# Substitutions in a nanobody designed against a Phycisphaerae helix-turn-helix domain protein

The target was a helix-turn-helix domain protein from Phycisphaerae.

Target sequence: MQSETRLPESLSNSSDLRVWPARPAAFGELLTPIEAAQYLRLDEIDAHTPASAVRTLNYWRDKRQLKATKFARRVWYRRAELDRFMELKTEQ

Starting nanobody (the binder), numbered sequentially: QVQLQESGGGLVQPGGSLRLSCTASESIDKFDFVGWYRQISGKERELVARIFIGGNAIDYSDSVKGRFTITRDNTKNTVYLQMNSLKRGDTAVYYCNAFRLVRGSYQNIWGQGTQVTVSS

The predicted pose of the binder on its target:
Amino acid sequence: MQSETRLPESLSNSSDLRVWPARPAAFGELLTPIEAAQYLRLDEIDAHTPASAVRTLNYWRDKRQLKATKFARRVWYRRAELDRFMELKTEQ
Amino acid sequence: QVQLQESGGGLVQPGGSLRLSCTASESIDKFDFVGWYRQISGKERELVARIFIGGNAIDYSDSVKGRFTITRDNTKNTVYLQMNSLKRGDTAVYYCNAFRLVRGSYQNIWGQGTQVTVSS
Repeated sequence: MQSETRLPESLSNSSDLRVWPARPAAFGELLTPIEAAQYLRLDEIDAHTPASAVRTLNYWRDKRQLKATKFARRVWYRRAELDRFMELKTEQ
Repeated sequence: QVQLQESGGGLVQPGGSLRLSCTASESIDKFDFVGWYRQISGKERELVARIFIGGNAIDYSDSVKGRFTITRDNTKNTVYLQMNSLKRGDTAVYYCNAFRLVRGSYQNIWGQGTQVTVSS
């Protein structure tokens, strides 16, 4: 059985999506893992699924390069932290 | 500047095995991950397996877990994909991939691809 029910945009804080949701026209200050991956443009630059891109974020967290915020039993990323992370990468 | 060279593809019967190799022209230690993607005819390229270079984390697609094993040889800048229990649905072009975030952009390098055909 194939469930074709559309997922509500921005209502899911899940890394299990197999297809990228629409890129938000504007990002808030607190982003889901999928939104954070889109903010870093992982959805545009390689053939990652949402789940694999979220695992890339987890790798950077494990290496202490990217900080996450735990809130409401979920992982979030602050937009300012993503901006700082990108600036740190440019120092190399 | 970094180049990836795949080898090991070929024709195999269902249930058979193949081992793919990917050799980088330079050290792979600078990448965030190195691994394998495949493109099944008429479909989008998909992740098969990857190794995160700075640790021991390995990421497999659900469709290959338990059948494929990715390893790296640190002395040879080489990553291997051991493919066991091959199915006709594994028929695809397999691409080696190396990725890293550099200076607010990306270095995303692909090999030329190697054909794997599972057919009786």

All structures and binding outcomes described here were predicted by computation, and none was measured.

## Step 1: N56G

Binder Asn56, in CDR2, had no persistent contact with the target. With glycine in its place, the design was predicted to bind more tightly and became the parent, the best design so far. Gly56 made no lasting contact either, but the backbone hydrogen bond to target Tyr59 moved from binder Gly54 to Ile53. Glycine may have let the loop settle more favorably.

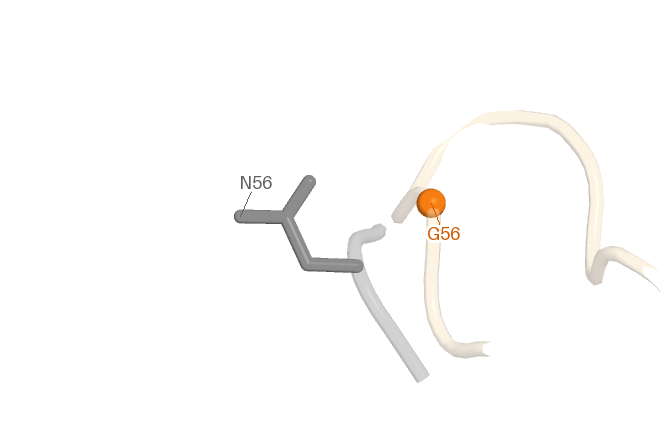
N56G, with no target residue near enough to draw; close-ups show old side chains in gray, new ones in orange and target residues in blue. Here and below, any dashes link polar atoms that lie close in one sampled model; the text follows the consensus of the predictions, so the two can differ.

## Step 2: R50S/G54D

In CDR2, Arg50 hydrogen-bonded to target Thr56 and the Ser52 backbone, despite lying near the like-charged target Arg55. Binder Gly54 grazed target Tyr59 and Lys63. Predicted affinity fell sharply, and the parent was kept. The variant could not be placed reliably on the target. Serine was probably too short to replace arginine's hydrogen bonds, although the aspartate may also have contributed.

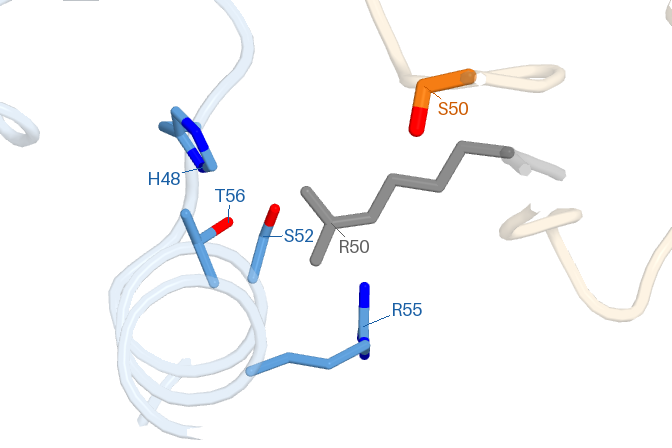
R50S with target His48, Ser52, Arg55 and Thr56.

## Step 3: D32L/L101I

Asp32 in CDR1 lay against target Trp60, hydrogen-bonded to it and formed a salt bridge with target Lys89. Leu101 in CDR3 rested on target Trp60 and Phe85. The double variant was predicted to bind far more weakly and was discarded. No dependable binding geometry emerged. Leucine could not supply aspartate's polar bonds, and isoleucine's branching might have fitted the aromatic surface poorly; these effects were not separated.

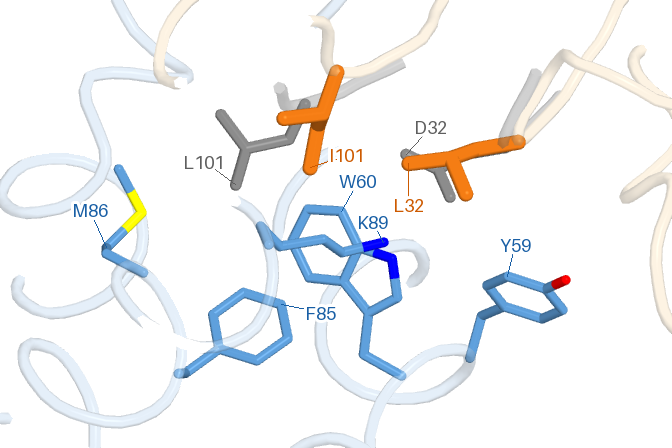
D32L/L101I, superimposed on the parent's pose, with target Tyr59, Trp60, Phe85, Met86 and Lys89.

## Step 4: G54F/R103N

Binder Gly54 only skimmed target Tyr59 and Lys63, while Arg103 in CDR3 leaned on target Thr90. Predicted affinity rose markedly, and both substitutions were carried forward.

Phe54 lay against target Tyr59 and Lys63 and took over the backbone hydrogen bond to Tyr59 from binder Ile53. Asn103 made a backbone-to-backbone hydrogen bond with target Lys89, and binder Asp32 gained a salt bridge to target Lys63. The ring plausibly covered helix surface that glycine had left bare, but either substitution could have driven the gain.

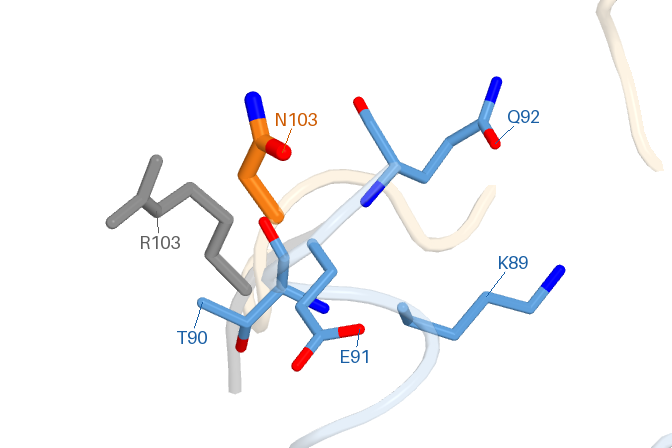
R103N with target Lys89, Thr90, Glu91 and Gln92.

## Step 5: N103Y

Binder Asn103 met the target through its backbone hydrogen bond with Lys89. The tyrosine variant was predicted to bind worse and was not retained. Tyr103 preserved that bond and added packing against target Lys89 and Thr90, so the contacts did not explain the decline. A bulky ring may be poorly suited to this polar helix end.

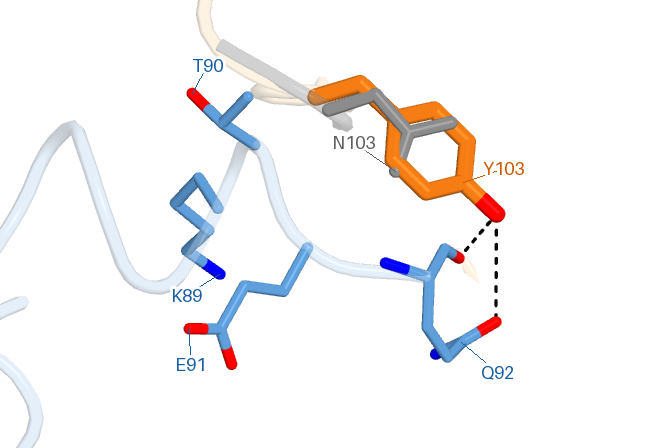
N103Y with target Lys89, Thr90, Glu91 and Gln92.

## Step 6: G104Y

Gly104 in CDR3 formed a backbone hydrogen bond with target Thr90. Predicted affinity was lower with tyrosine, leaving the parent unchanged.

Tyr104 gave up that bond and settled against target Met86 and Glu87. Binder Asp32 gained a salt bridge to target Lys89, and binder Asn103 a hydrogen bond to the target Glu91 backbone, while framework Trp110 lost contact with target Asp46. In this version of the loop, the gains apparently did not repay the losses.

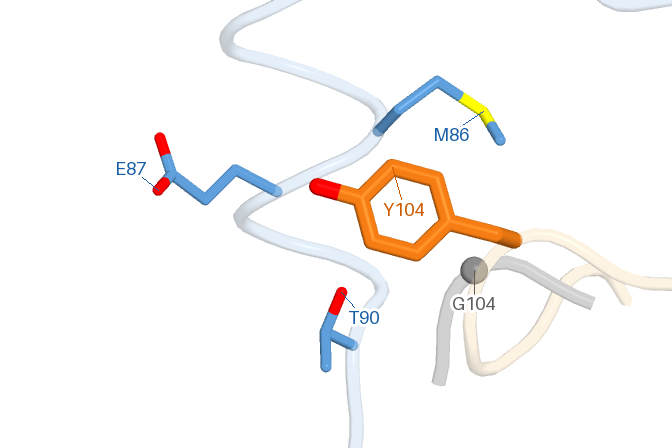
G104Y with target Met86, Glu87 and Thr90.

## Step 7: I53L/L101Y/G104Y

Ile53 in CDR2 brushed target Tyr59. In CDR3, Leu101 contacted target Trp60, Phe85, Met86 and Lys89, and Gly104 bonded through its backbone to target Thr90. This combination was predicted to bind better and became the parent.

Tyr101 kept leucine's partners, reached target Leu40 and Leu42, and hydrogen-bonded to the Leu40 backbone. Tyr104 rested on target Met86, while Leu53 remained peripheral. Binder Arg100 and Val102 engaged target Glu91, binder Asp32 switched its salt bridge from target Lys63 to Lys89, and binder Tyr106 let go of target Leu40 and Leu42.

Because G104Y alone had been unfavorable, the gain probably depended on its companions. Tyr101, with a ring to fill the hydrophobic site and a hydroxyl to bond at its edge, was the likelier contributor, though it was never tested alone.

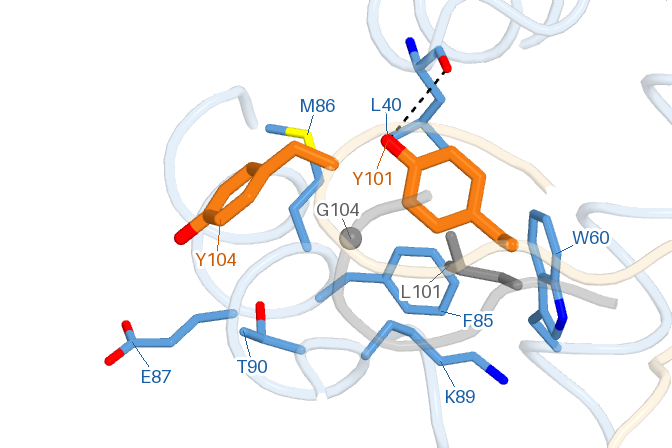
L101Y and G104Y with target Leu40, Trp60, Phe85, Met86, Glu87, Lys89 and Thr90.

## Step 8: D32E/Y104L/Y106F

Binder Asp32 lay against target Tyr59 and Trp60, hydrogen-bonding to Trp60 and pairing with Lys89. In CDR3, Tyr104 touched target Met86, and Tyr106 contacted target Glu44 and Ile45, with a hydrogen bond to the Glu44 backbone. Predicted affinity fell steeply, so all three substitutions were dropped.

Glu32 still bonded to target Trp60 and paired with both Lys63 and Lys89, but lost aspartate's packing. Leu104 stayed on target Met86. Phe106 added contact with target Arg41 but lacked the hydrogen bond, and framework Arg45 lost its salt bridge to target Asp46. The extra charge pairing seemingly could not offset these losses.

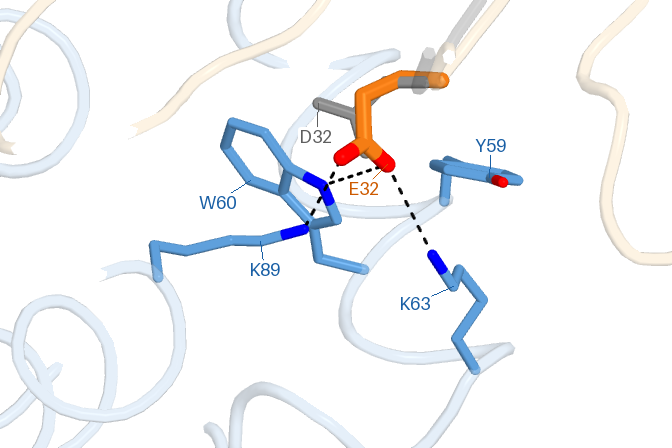
D32E with target Tyr59, Trp60, Lys63 and Lys89.

## Step 9: F33L

Phe33 in CDR1 made only glancing contact with target Thr56. The leucine variant was predicted to bind much worse and was set aside. Its position on the target was uncertain. So slight a contact did not account for the effect; the ring may instead have supported the neighboring binder loops.

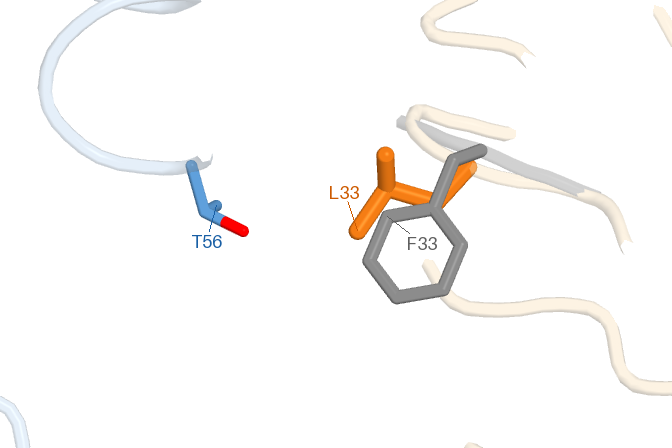
F33L, superimposed on the parent's pose, with target Thr56.

## Step 10: D32E/G55T

Binder Asp32 engaged target Tyr59, Trp60 and Lys89, whereas Gly55 in CDR2 just reached target Lys63. Predicted affinity was far lower, and the parent stood. The complex could not be modelled with confidence. Glutamate might have been too long for the site beside Trp60, or threonine might have strained the CDR2 turn.

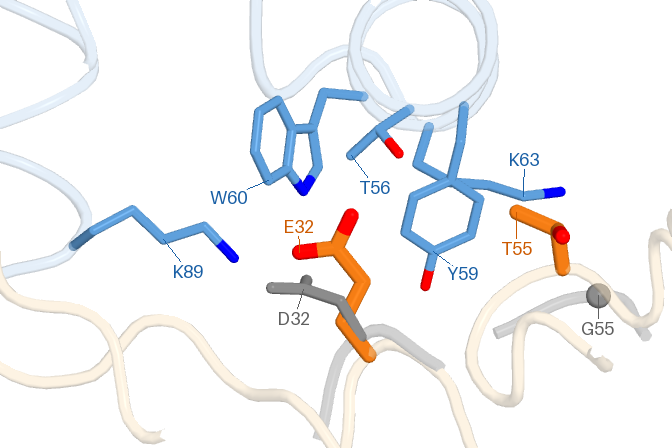
D32E/G55T, superimposed on the parent's pose, with target Thr56, Tyr59, Trp60, Lys63 and Lys89.

## Step 11: S105G

Ser105 in CDR3 had no stable partner on the target. With glycine there, the design was predicted to bind much more weakly and was rejected. No reliable arrangement of the complex was found. Lost contacts could not explain this, but extra flexibility may have unsettled the loop carrying binder Tyr101.

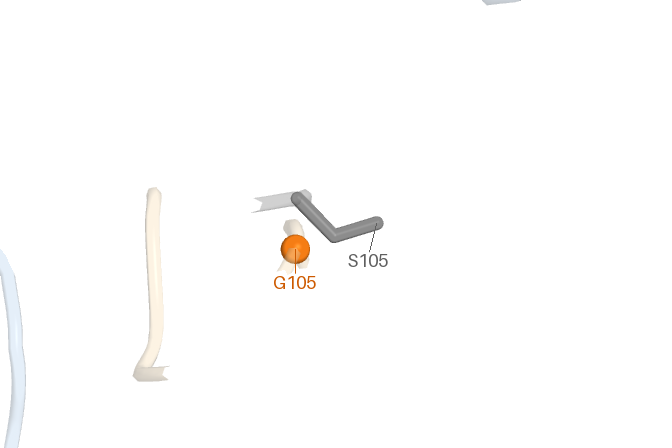
S105G, superimposed on the parent's pose, with no target residue near enough to draw.

## Step 12: R100K

Arg100 in CDR3 formed a salt bridge with target Glu91. Lysine preserved the charge, yet predicted affinity fell greatly and arginine was kept. The variant had no well-defined placement on the target. Arginine's longer reach and flat guanidinium group may have been needed to hold Glu91 or to brace the loop.

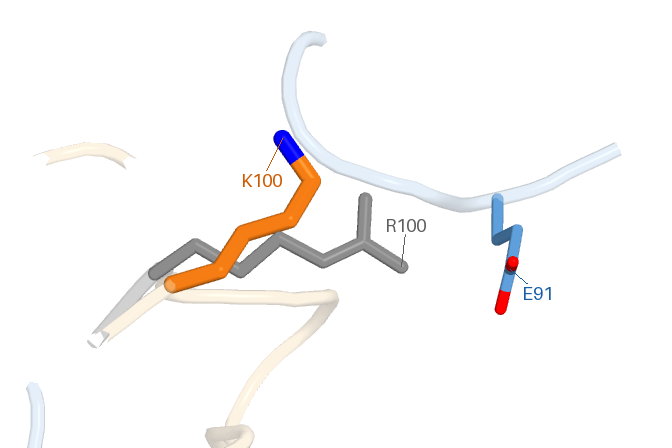
R100K with target Glu91.

## Step 13: G55L

Binder Gly55 lay at the interface rim, in faint contact with target Lys63. The leucine variant was predicted to bind far worse and was not pursued. As in the variant containing Thr55, the binding mode was unresolved. Both results were consistent with a turn that needs glycine's backbone freedom or lacks room for a side chain.

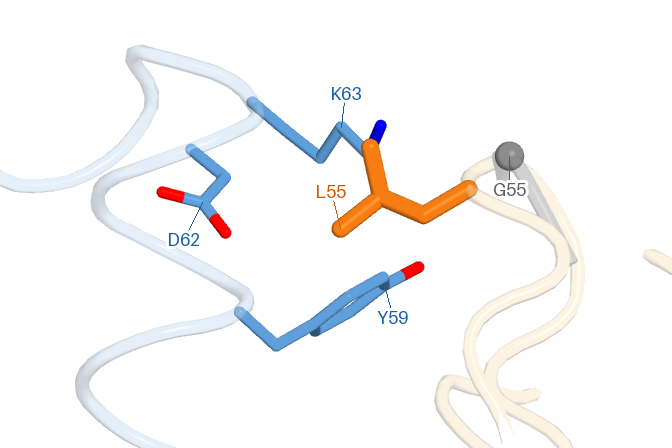
G55L, superimposed on the parent's pose, with target Tyr59, Asp62 and Lys63.

## Step 14: R50V/V102I

Binder Arg50 lay against target Ser52 and hydrogen-bonded to its backbone and to Thr56, close to the positive target Arg55. Val102 in CDR3 rested on target Glu91. Predicted affinity was much lower, and neither substitution was kept. Ile102 maintained the Glu91 contact, whereas Val50 had no lasting partner. Losing arginine's bonds was the likelier cause, although the added bulk at 102 could not be excluded.

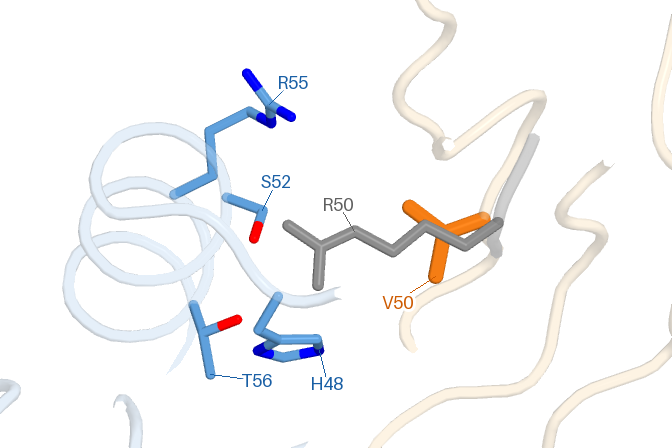
R50V with target His48, Ser52, Arg55 and Thr56.

## Step 15: L53W

Binder Leu53 touched target Tyr59 only lightly. Tryptophan at this position was predicted to bind more weakly, so the parent was retained. Trp53 did no more than graze the same residue. The larger ring bought no additional contact and may have crowded CDR2.

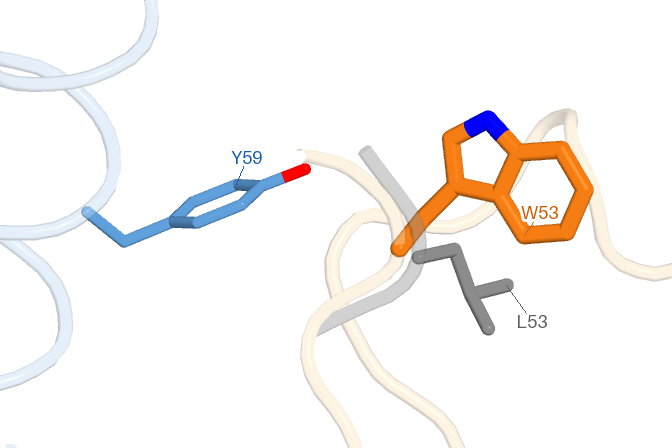
L53W with target Tyr59.

## Step 16: L53I/Y106P

Binder Leu53 skimmed target Tyr59, and Tyr106 lay along target Glu44 and Ile45, hydrogen-bonded to the Glu44 backbone. Predicted affinity rose, and this variant became the parent.

The restored Ile53 remained marginal. Pro106 gave up the hydrogen bond and nestled against target Arg41, Leu42 and Ile45. Binder Phe99 gained contact with target Leu42 and Trp60, and binder Arg50 added a hydrogen bond to target Ser52, while binder Phe52 left target Thr56. A compact, rigid proline may have seated CDR3 more closely, though its effect was not isolated.

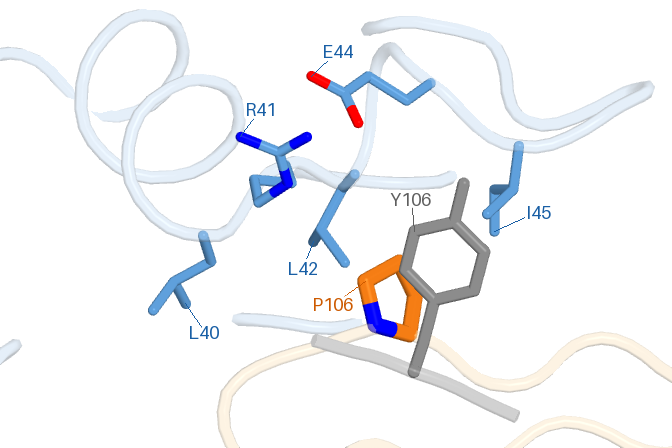
Y106P with target Leu40, Arg41, Leu42, Glu44 and Ile45.

## Step 17: F54D/N103S

Binder Phe54 covered target Tyr59 and Lys63, with a backbone hydrogen bond to Tyr59. Binder Asn103 hydrogen-bonded to the backbones of target Lys89 and Glu91. The variant was predicted to bind worse and was discarded.

Asp54 kept the backbone bond and formed a salt bridge with target Lys63, but no longer packed against Tyr59. Ser103 retained only the Lys89 bond. Binder Phe52 regained target Thr56, and binder Arg50 lost its added bond to target Ser52. An exposed salt bridge may have been a poor trade for aromatic packing, though the shorter serine could share responsibility.

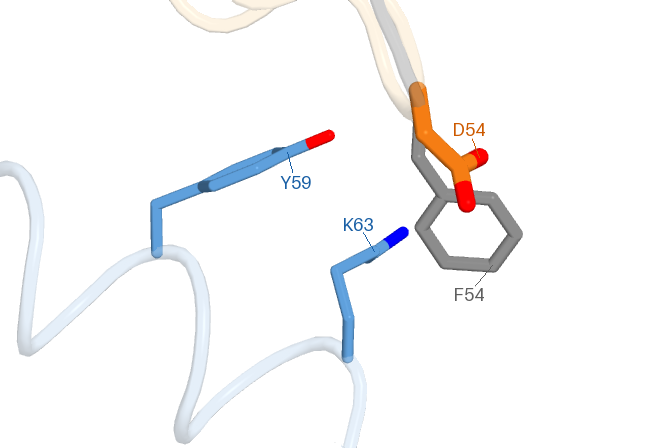
F54D with target Tyr59 and Lys63.

## Step 18: R50S

Binder Arg50 hydrogen-bonded to target Thr56 and to both the side chain and backbone of target Ser52. With serine as the sole change, predicted affinity was lower, and the parent was kept. Ser50 made no persistent contact. Together with the earlier serine and valine variants, this suggested that the position needs a long hydrogen-bond donor to reach the helix.

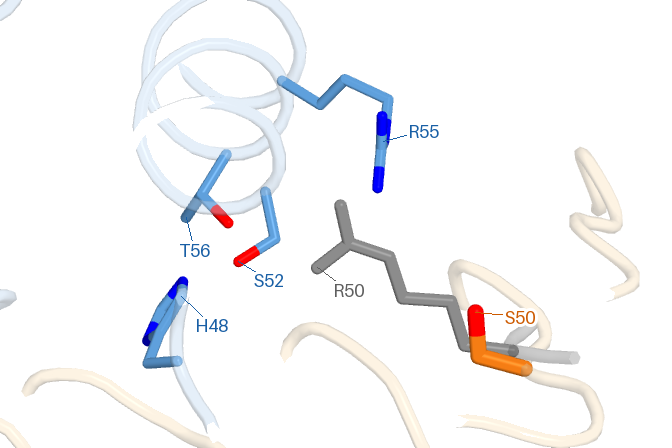
R50S with target His48, Ser52, Arg55 and Thr56.

## Final design and target preferences

The best design came from step 16 and differed from the start by G54F/N56G/L101Y/R103N/G104Y/Y106P. It was predicted to bind far more tightly than the starting nanobody, with a confidently modelled interface.

Final sequence: QVQLQESGGGLVQPGGSLRLSCTASESIDKFDFVGWYRQISGKERELVARIFIFGGAIDYSDSVKGRFTITRDNTKNTVYLQMNSLKRGDTAVYYCNAFRYVNYSPQNIWGQGTQVTVSS

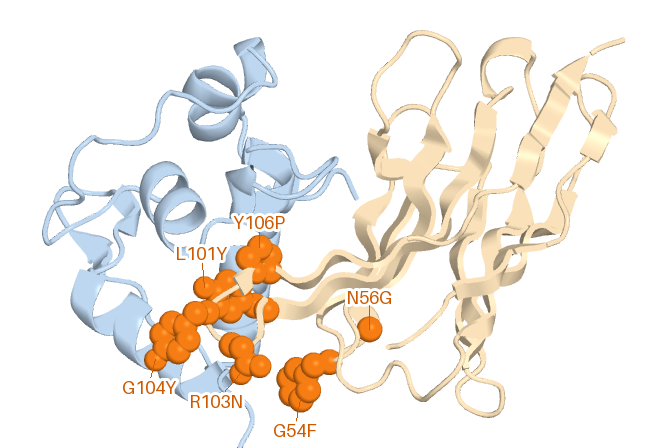
The final complex, with the target in pale blue, the binder in pale orange and side chains that differ from the start as orange spheres.

The predictions favored a CDR3 that filled the largely hydrophobic surface formed by target Leu40, Leu42, Ile45, Trp60, Phe85 and Met86. Tyrosine at binder 101 supplied both bulk and a hydrogen bond, flanked by Phe99 and a compact Pro106. Tyr104 was favored only in combination. Binder Arg100 and Asn103 provided polar links to target Glu91 and Lys89.

Along the target helix from Ser52 to Lys63, the favored binder residues were a long donor at 50 (arginine), an aromatic at 54 against target Tyr59, and a short acid at 32 between target Trp60 and Lys89. The evidence at 32 and 54 came only from combined substitutions. Binder Asp59 paired with target Arg55, and framework Tyr37, Arg45 and Trp110 held the target loop at Asp46 and Ala47, but these positions were not varied.

The predictions disfavored short side chains at binder 50, large rings at 53 and 103, and lysine at 100. They also favored preserving Phe33, Gly55 and Ser105, and having glycine at 56: these binder residues made limited contact or none, and probably served to shape the loops.